Designing a nanobody against At1g02740

The target is the flowering-plant protein At1g02740.

Target sequence: GSHFEEGERVLAKHSDCFYEAKVLKVEFKDNEWKYFVHYIGWNKSWDEWIRLDCLLKHSDENIEKQKEQGLKQQG

Starting nanobody, numbered sequentially rather than by an antibody scheme: EVQLVESGGGLVQAGGSLRLSCVASGISIYFFAMAWYRQPPGNERDWVATIQGHHTDYADSVKGRFTVSRDNAKNTLYLQMNSLEPEDTATYYCWDSLYDIWGQGTLVTVSS

Predicted complex (target, then binder):
């Protein structure tokens, strides 16, 4: 089955950064799972289909890793 | 405890400018999406602008006039409002995506 479910809060990759998102649709096509995601707080026009390798579980560990990466980029 | 406190609202003439502030405590404003919304008198709360990391986006009605920004050291979100119109009259709210928390709002009144 799919690694992520509809309605699940995830971290989704956009322009090389991970953002909080919600999985809206799950589709199996061309021998791979694809996920339609909404970036939380963004306009719906940014909703997009992405592959499994662009998703991470919404966990405290993953969130802290992404926060640490963002702080280093600031300075 | 997570809090959002807006300030900077007031009375301004059409064509004028204001800068709103939203001071956050108990949350980092950089990593999670933060947004400005507004509620005109007698109307629903409308989305105005979103900021998250390097991402910014605006409602069509404010593009080119409003700019959302932040000061990470002060943990403060800003909304610079230029070329204000009477239709921009509303209570402006700061919103946090992580905890789904709103500030108390700050009233902006634009007179003709």
């Amino acid at each position: 089955g799919s690694h992520f479910e509809e309605g699940e809060r995830v971290l989704a990759k956009h322009s090389d950064c991970f953002y909080e998102a919600k999985v809206l649709k799950v589709e199996f096509k061309d021998n791979e799972w694809k996920y339609f995601v909404h970036y939380i707080g963004w306009n719906k026009s940014w909703d997009e289909w992405i592959r499994l390798d662009c998703l991470l579980k919404h966990s405290d560990e993953n969130i802290e890793k992404q926060k640490e990466q963002g702080l280093k980029q600031q300075g | 405890e997570v809090q959002l406190v807006e300030s900077g609202g007031g009375l301004v003439q059409a064509g004028g400018s204001l800068r709103l502030s939203c001071v956050a405590s108990g949350i980092s404003i950089y990593f999670f999406a933060m947004a400005w919304y507004r509620q005109p008198p007698g109307n629903e709360r409308d989305w105005v602008a979103t900021i998250q990391g390097h991402h910014t986006d605006y409602a069509d009605s404010v593009k080119g006039r409003f700019t959302v920004s932040r000061d990470n050291a002060k943990n403060t979100l800003y909304l610079q409002m230029n070329s204000l119109e009477p239709e921009d009259t509303a209570t402006y709210y700061c919103w946090d995506s992580l905890y789904d928390i709103w500030g108390q709002g700050t009233l902006v009144t634009v007179s003709s």

All structures and binding changes described here come from computer predictions, and none has been measured in the laboratory.

The first trial swaps His55Ile in the binder's CDR2, and the variant is predicted to bind more weakly than its parent, the starting design. Isoleucine replaces a polar aromatic ring with a branched hydrocarbon. Neither design settles into a reliable position on the target, so the loss cannot be traced to a contact. His55 stays.

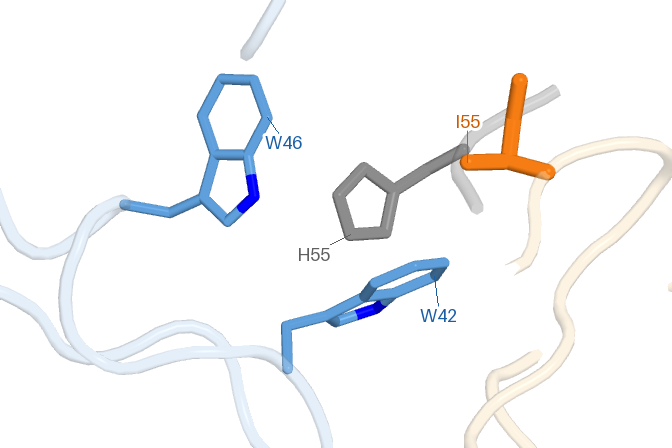
His55Ile near target Trp42 and Trp46, with the old side chain gray, the new one orange and the target's residues blue. The close-ups each come from a single predicted structure, whose polar contacts are dashed; the discussion ignores those that don't recur across predictions.

The next trial, Ser97Asn in CDR3, is also predicted to bind more weakly. An amide is larger than a hydroxyl and makes different hydrogen bonds, but both placements are again too uncertain to show whether that matters. The starting design remains the parent.

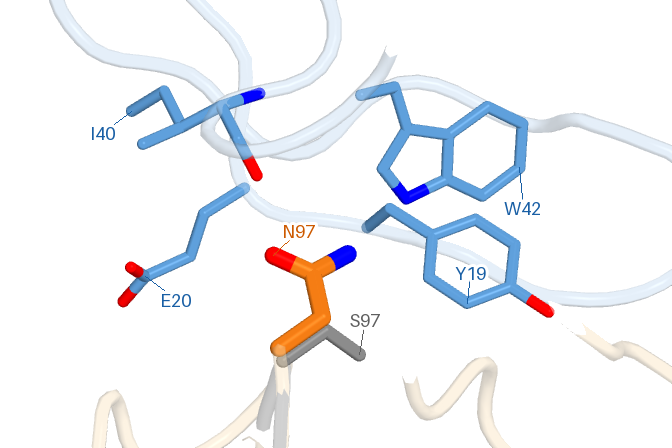
Ser97Asn near target Tyr19, Glu20, Ile40 and Trp42, with the old binder overlaid on the new pose.

With Ser28Asp/Thr56Ile, in CDR1 and CDR2 respectively, the nanobody is predicted to bind more tightly. It now has a well-defined position, in which its Asp28 forms a salt bridge with Lys67 on a target helix, while its Ile56 makes no consistent contact. Pairing opposite charges is a plausible source of the gain, although the swaps arrive together and neither can be credited alone. This variant becomes the parent.

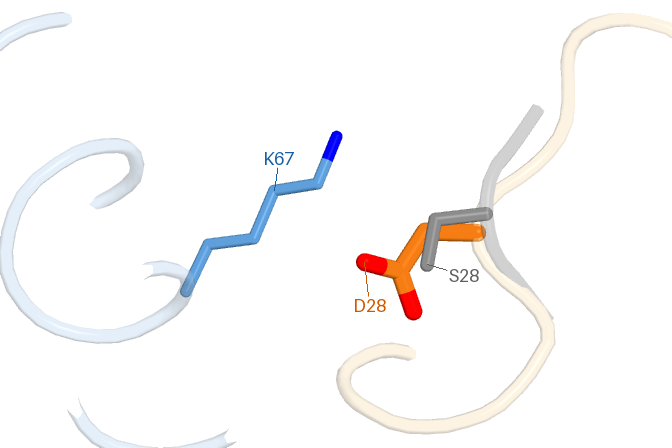
Ser28Asp beside target Lys67.

His55Tyr, in CDR2, gives a design predicted to bind more weakly. The parent's histidine rests against target Trp42 and Trp46, and tyrosine does the same, while the binder's Leu98 gains a backbone hydrogen bond to target Arg9. These contacts do not account for the loss. Since isoleucine also fell short here, the compact, polar ring of histidine may suit the position particularly well. It is retained.

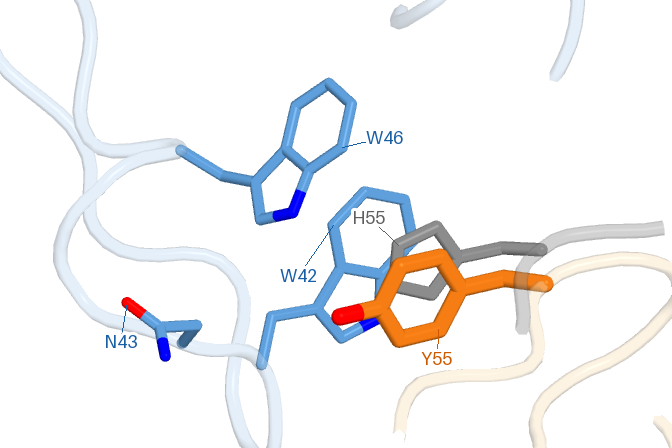
His55Tyr beside target Trp42, Asn43 and Trp46.

For Asp28Gly/Gln52Arg, in CDR1 and CDR2, the prediction is much weaker binding. In the parent, Asp28 pairs with target Lys67, and Gln52 lies against target Tyr19 while hydrogen bonding to target Trp42. The variant has no dependable placement at all. Glycine removes a negative charge and arginine puts a long, positive side chain in place of a neutral amide; either could be responsible. Both swaps are dropped.

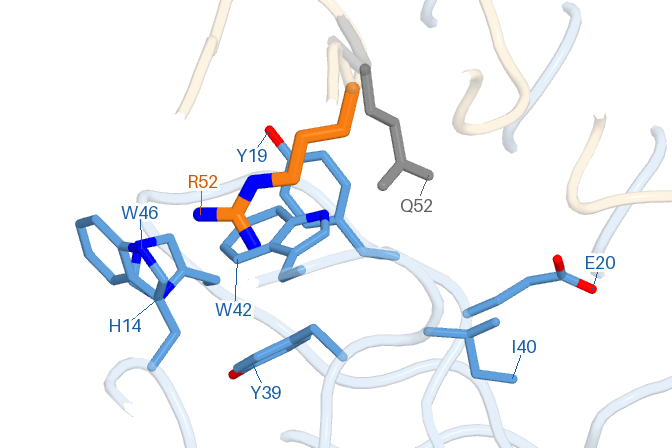
Gln52Arg near target Tyr19, Trp42 and their neighbors, with the variant overlaid on the parent's pose.

The trial of Tyr99Asp, in CDR3, yields a nanobody predicted to bind much more tightly. Neither the tyrosine nor the aspartate touches the target consistently, so direct contacts offer no explanation. The swap might act through the shape of the loop or the binder's overall charge, but that is conjecture. Asp99 is carried forward in the new parent.

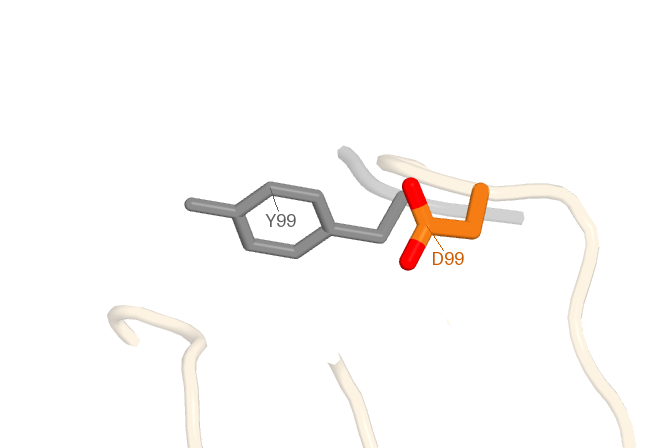
Tyr99Asp, with no target residue close enough to be drawn.

When CDR2 takes Asp57Ile, the design is predicted to bind much more weakly. The parent's aspartate forms a hydrogen bond with target Trp46, whose indole NH is a natural donor for a carboxylate. An isoleucine side chain cannot accept such a bond, and the variant's placement becomes uncertain. This suggests that the polar contact helps locate the loop, and Asp57 is kept.

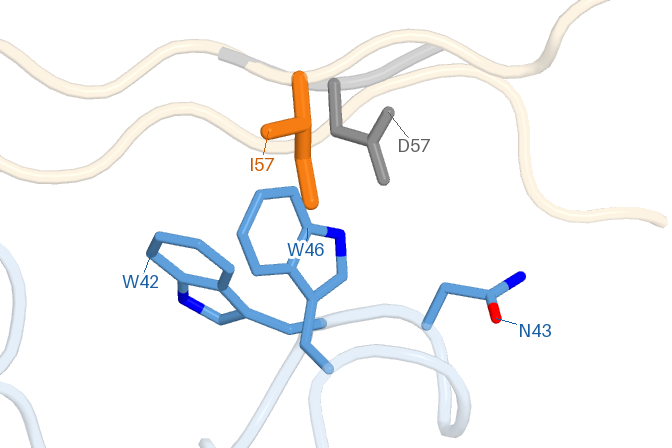
Asp57Ile beside target Trp42, Asn43 and Trp46.

Tyr30Asn, in CDR1, is predicted to bind more weakly. The tyrosine lies across Gly70 and Gln74 of the target helix, whereas asparagine only grazes Gln74, and the binder's framework Asn72 loses its hydrogen bond to that same glutamine. A glycine leaves an open patch on a helix that a broad ring can cover, and asparagine is probably too small to do so. The parent is unchanged.

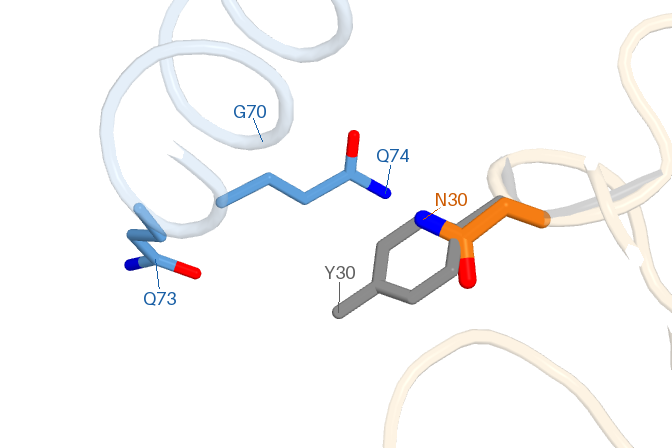
Tyr30Asn beside target Gly70, Gln73 and Gln74.

Two positions along CDR1, Phe32Tyr is predicted to bind more tightly. Both rings sit against target Glu20, on a strand, and target Lys67, on the helix. No new hydrogen bond appears, so the contacts leave the gain unexplained, though a ring bearing a hydroxyl may be more comfortable between charged side chains. The Tyr32 design takes over as parent.

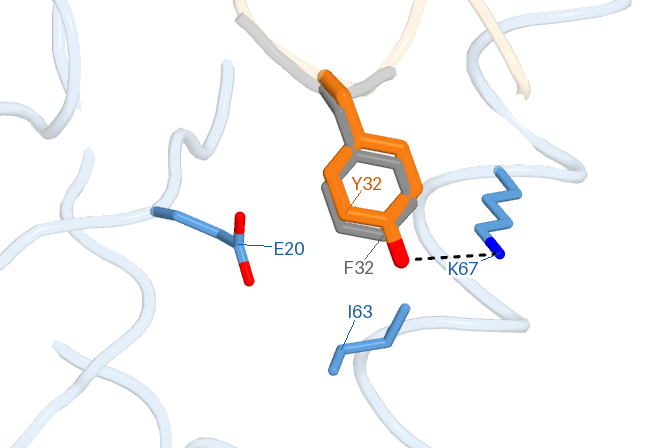
Phe32Tyr beside target Glu20, Ile63 and Lys67.

At the adjacent CDR1 position, Ala33His is predicted to make binding much weaker. Alanine lightly brushes Ile40 and Gly41 in a target loop, and with histidine the nanobody no longer has a clear position. The likely reason is lack of room: a light contact by a methyl group need not mean there is space for a ring. Ala33 remains.

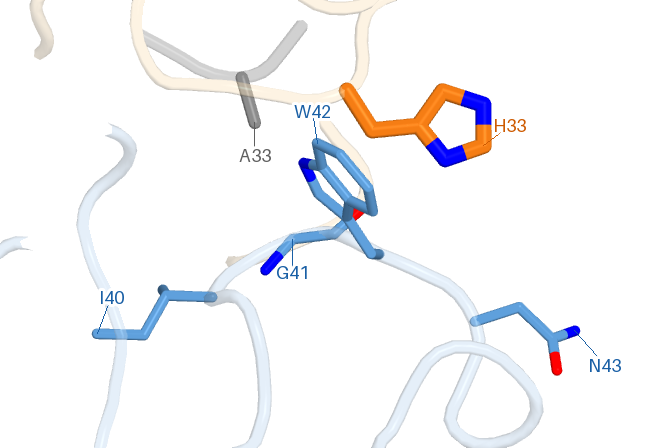
Ala33His beside target Ile40, Gly41, Trp42 and Asn43.

The CDR1 pair Asp28Glu/Tyr30Asn is predicted to bind much more weakly. In the present parent, Asp28 leans against target Lys67 without a salt bridge; the longer glutamate keeps the charge but makes only a glancing contact. Asn30 gives up the tyrosine's cover of target Gly70 and just reaches target Leu71 and Gln74, and the binder's Asn72 stops resting against Gln74. The drop exceeds that for Tyr30Asn alone, which hints that glutamate adds a cost, but that comparison involves a different parent. Neither swap is kept.

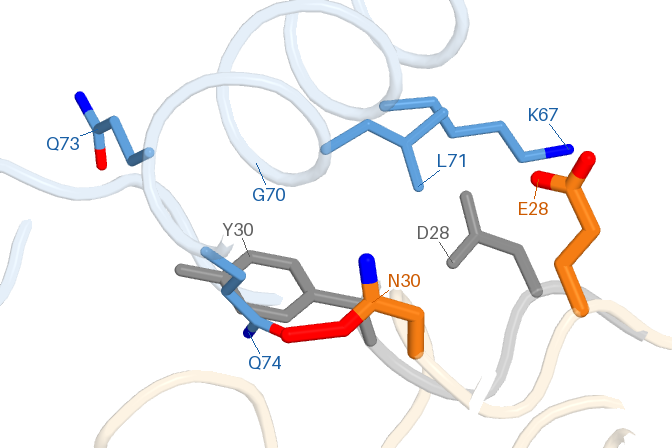
Asp28Glu/Tyr30Asn beside target Lys67, Gly70, Leu71, Gln73 and Gln74.

Gln52Tyr, in CDR2, likewise leads to a prediction of much weaker binding. Glutamine fits against target Tyr19 and hydrogen bonds to target Trp42, whereas the tyrosine variant finds no reliable placement. Aromatic neighbors might seem to invite another ring, but a rigid phenol probably cannot reproduce the fit of a slim, flexible amide. The parent keeps Gln52.

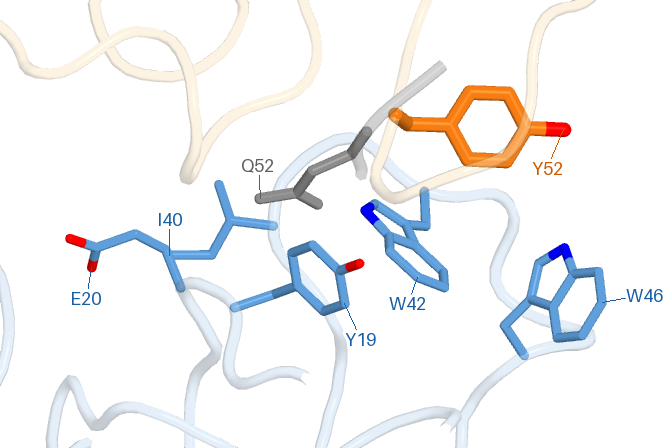
Gln52Tyr beside target Tyr19, Glu20, Ile40, Trp42 and Trp46.

Next to it in CDR2, Gly53Met is predicted to bind about as tightly as the parent. Glycine scarcely reaches target Tyr19, and methionine lies properly against it, but the binder's Asp28 loses contact with target Lys67. The two changes may offset each other. The position evidently tolerates a larger side chain, but with no gain the parent stands.

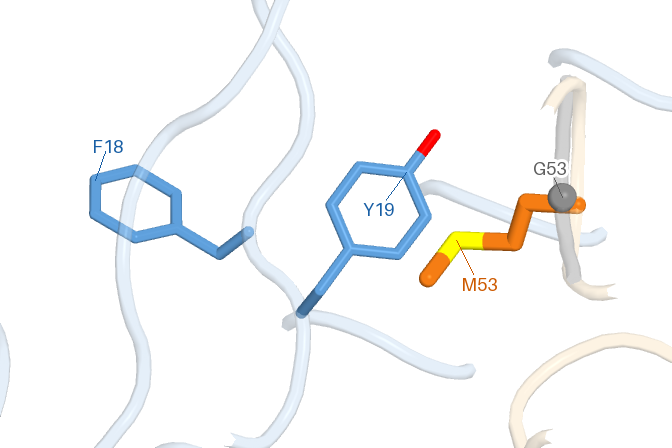
Gly53Met beside target Phe18 and Tyr19.

The nanobody carrying Gln52Trp in CDR2 is predicted to bind much more weakly. The glutamine's contacts with target Tyr19 and Trp42 again give way to an uncertain placement. Arginine, tyrosine and tryptophan are all larger than glutamine and all lack its amide, so crowding, loss of the hydrogen bond or both would fit the results, although arginine was never tried alone. The swap is discarded.

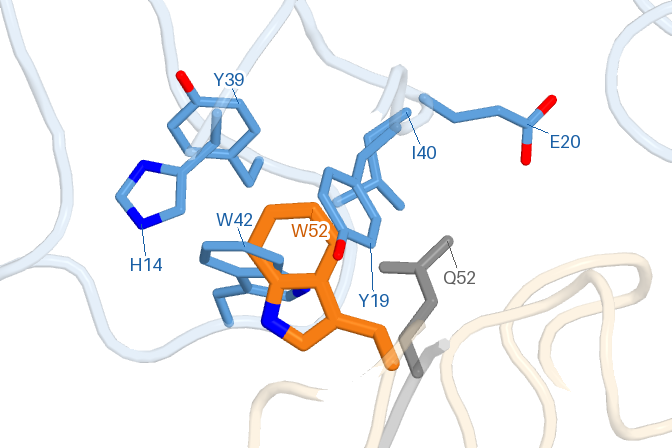
Gln52Trp near target Tyr19, Trp42 and their neighbors, with the variant overlaid on the parent's pose.

Much weaker binding is also predicted for Asp28Arg/Ser97Gly, in CDR1 and CDR3. Unlike aspartate, Arg28 makes no lasting contact with target Lys67, as might be expected of like charges. Position 97 stays at the margin, skimming target Glu20 and Ile40 as serine and Ile40 and Gly41 as glycine. The binder's Phe31 leaves target Glu20, Ile63 and Gln66 and meets Leu71. New contacts from binder Ala33 to target Gly41 and from binder Leu98 to target Glu20 apparently do not compensate. The shift cannot be assigned to either swap, and the parent is retained.

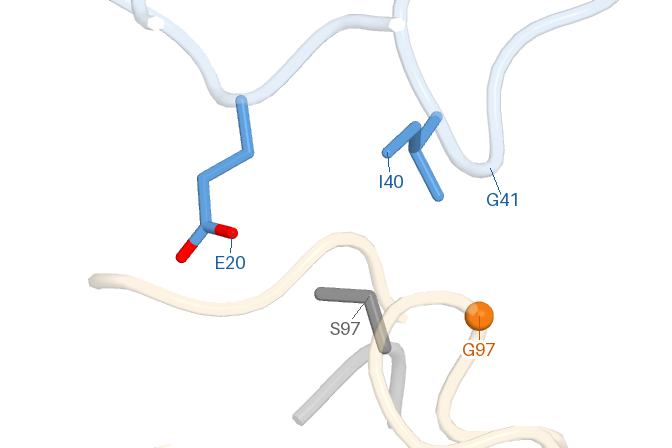
Ser97Gly beside target Glu20, Ile40 and Gly41.

In the trial of Phe31Gln, in CDR1, the design is predicted to bind much more weakly. Phenylalanine nestles among target Glu20, Ile63, Gln66 and Lys67, where a flat ring can contact the hydrocarbon portions of even polar side chains. Glutamine holds on to Ile63 alone. Elsewhere in the binder, Tyr32 loses target Lys67, and both Tyr30 and Asn72 lose their links to target Gln74. Asp28 regains its salt bridge, Tyr30 meets target Leu71, and His54 hydrogen bonds to the backbone of target Gly70, yet these do not rescue the design. The ring seems to anchor the whole loop, and Phe31 stays.

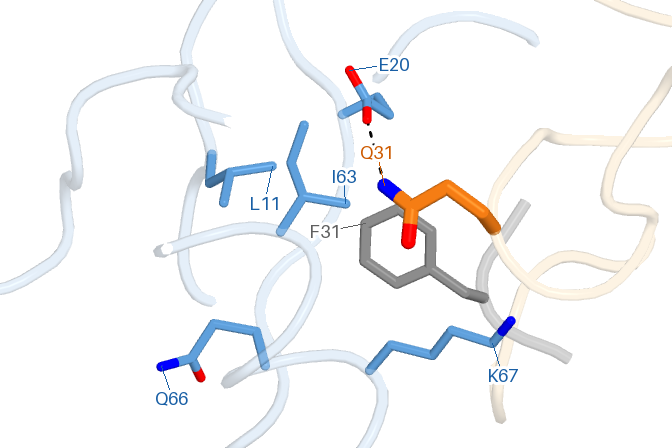
Phe31Gln beside target Leu11, Glu20, Ile63, Gln66 and Lys67.

The best design overall carries Ser28Asp/Phe32Tyr/Thr56Ile/Tyr99Asp. It is predicted to bind much more tightly than the starting nanobody, and its modelled interface is well defined.

Final sequence: EVQLVESGGGLVQAGGSLRLSCVASGIDIYFYAMAWYRQPPGNERDWVATIQGHHIDYADSVKGRFTVSRDNAKNTLYLQMNSLEPEDTATYYCWDSLDDIWGQGTLVTVSS

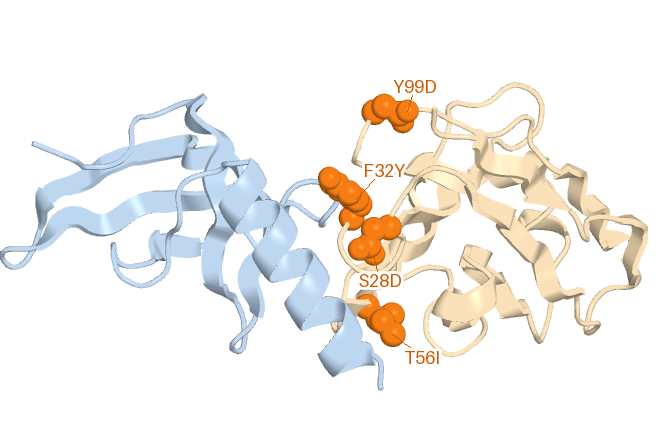
The final complex, with the target pale blue, the binder pale orange and the side chains that differ from the start as orange spheres.

On this target, the predictions favor aromatic CDR1 side chains along the helix: Tyr30 over target Gly70 and Gln74, Phe31 in the hollow lined by target Glu20, Ile63, Gln66 and Lys67, and Tyr32 against target Glu20 and Lys67. Binder Asp28 lies beside that lysine, and every variant that replaced it fared worse, though always with a second swap present.

Around the target's Tyr19, Trp42 and Trp46, they favor moderately sized polar side chains in CDR2: Gln52 to hydrogen bond with Trp42, His55 to rest against both tryptophans, and Asp57 to hydrogen bond with Trp46. Binder Thr50 and Trp95 meet target Gly41, binder Trp47 meets target Asn43, and binder Asn72 bonds to target Gln74, but none of these was varied. Asp99 is favored over tyrosine despite making no steady contact. The predictions argue against smaller polar replacements for the rings at binder positions 30 and 31, against bulk at 33 or 52, and against trading Asp57 for a hydrophobic side chain.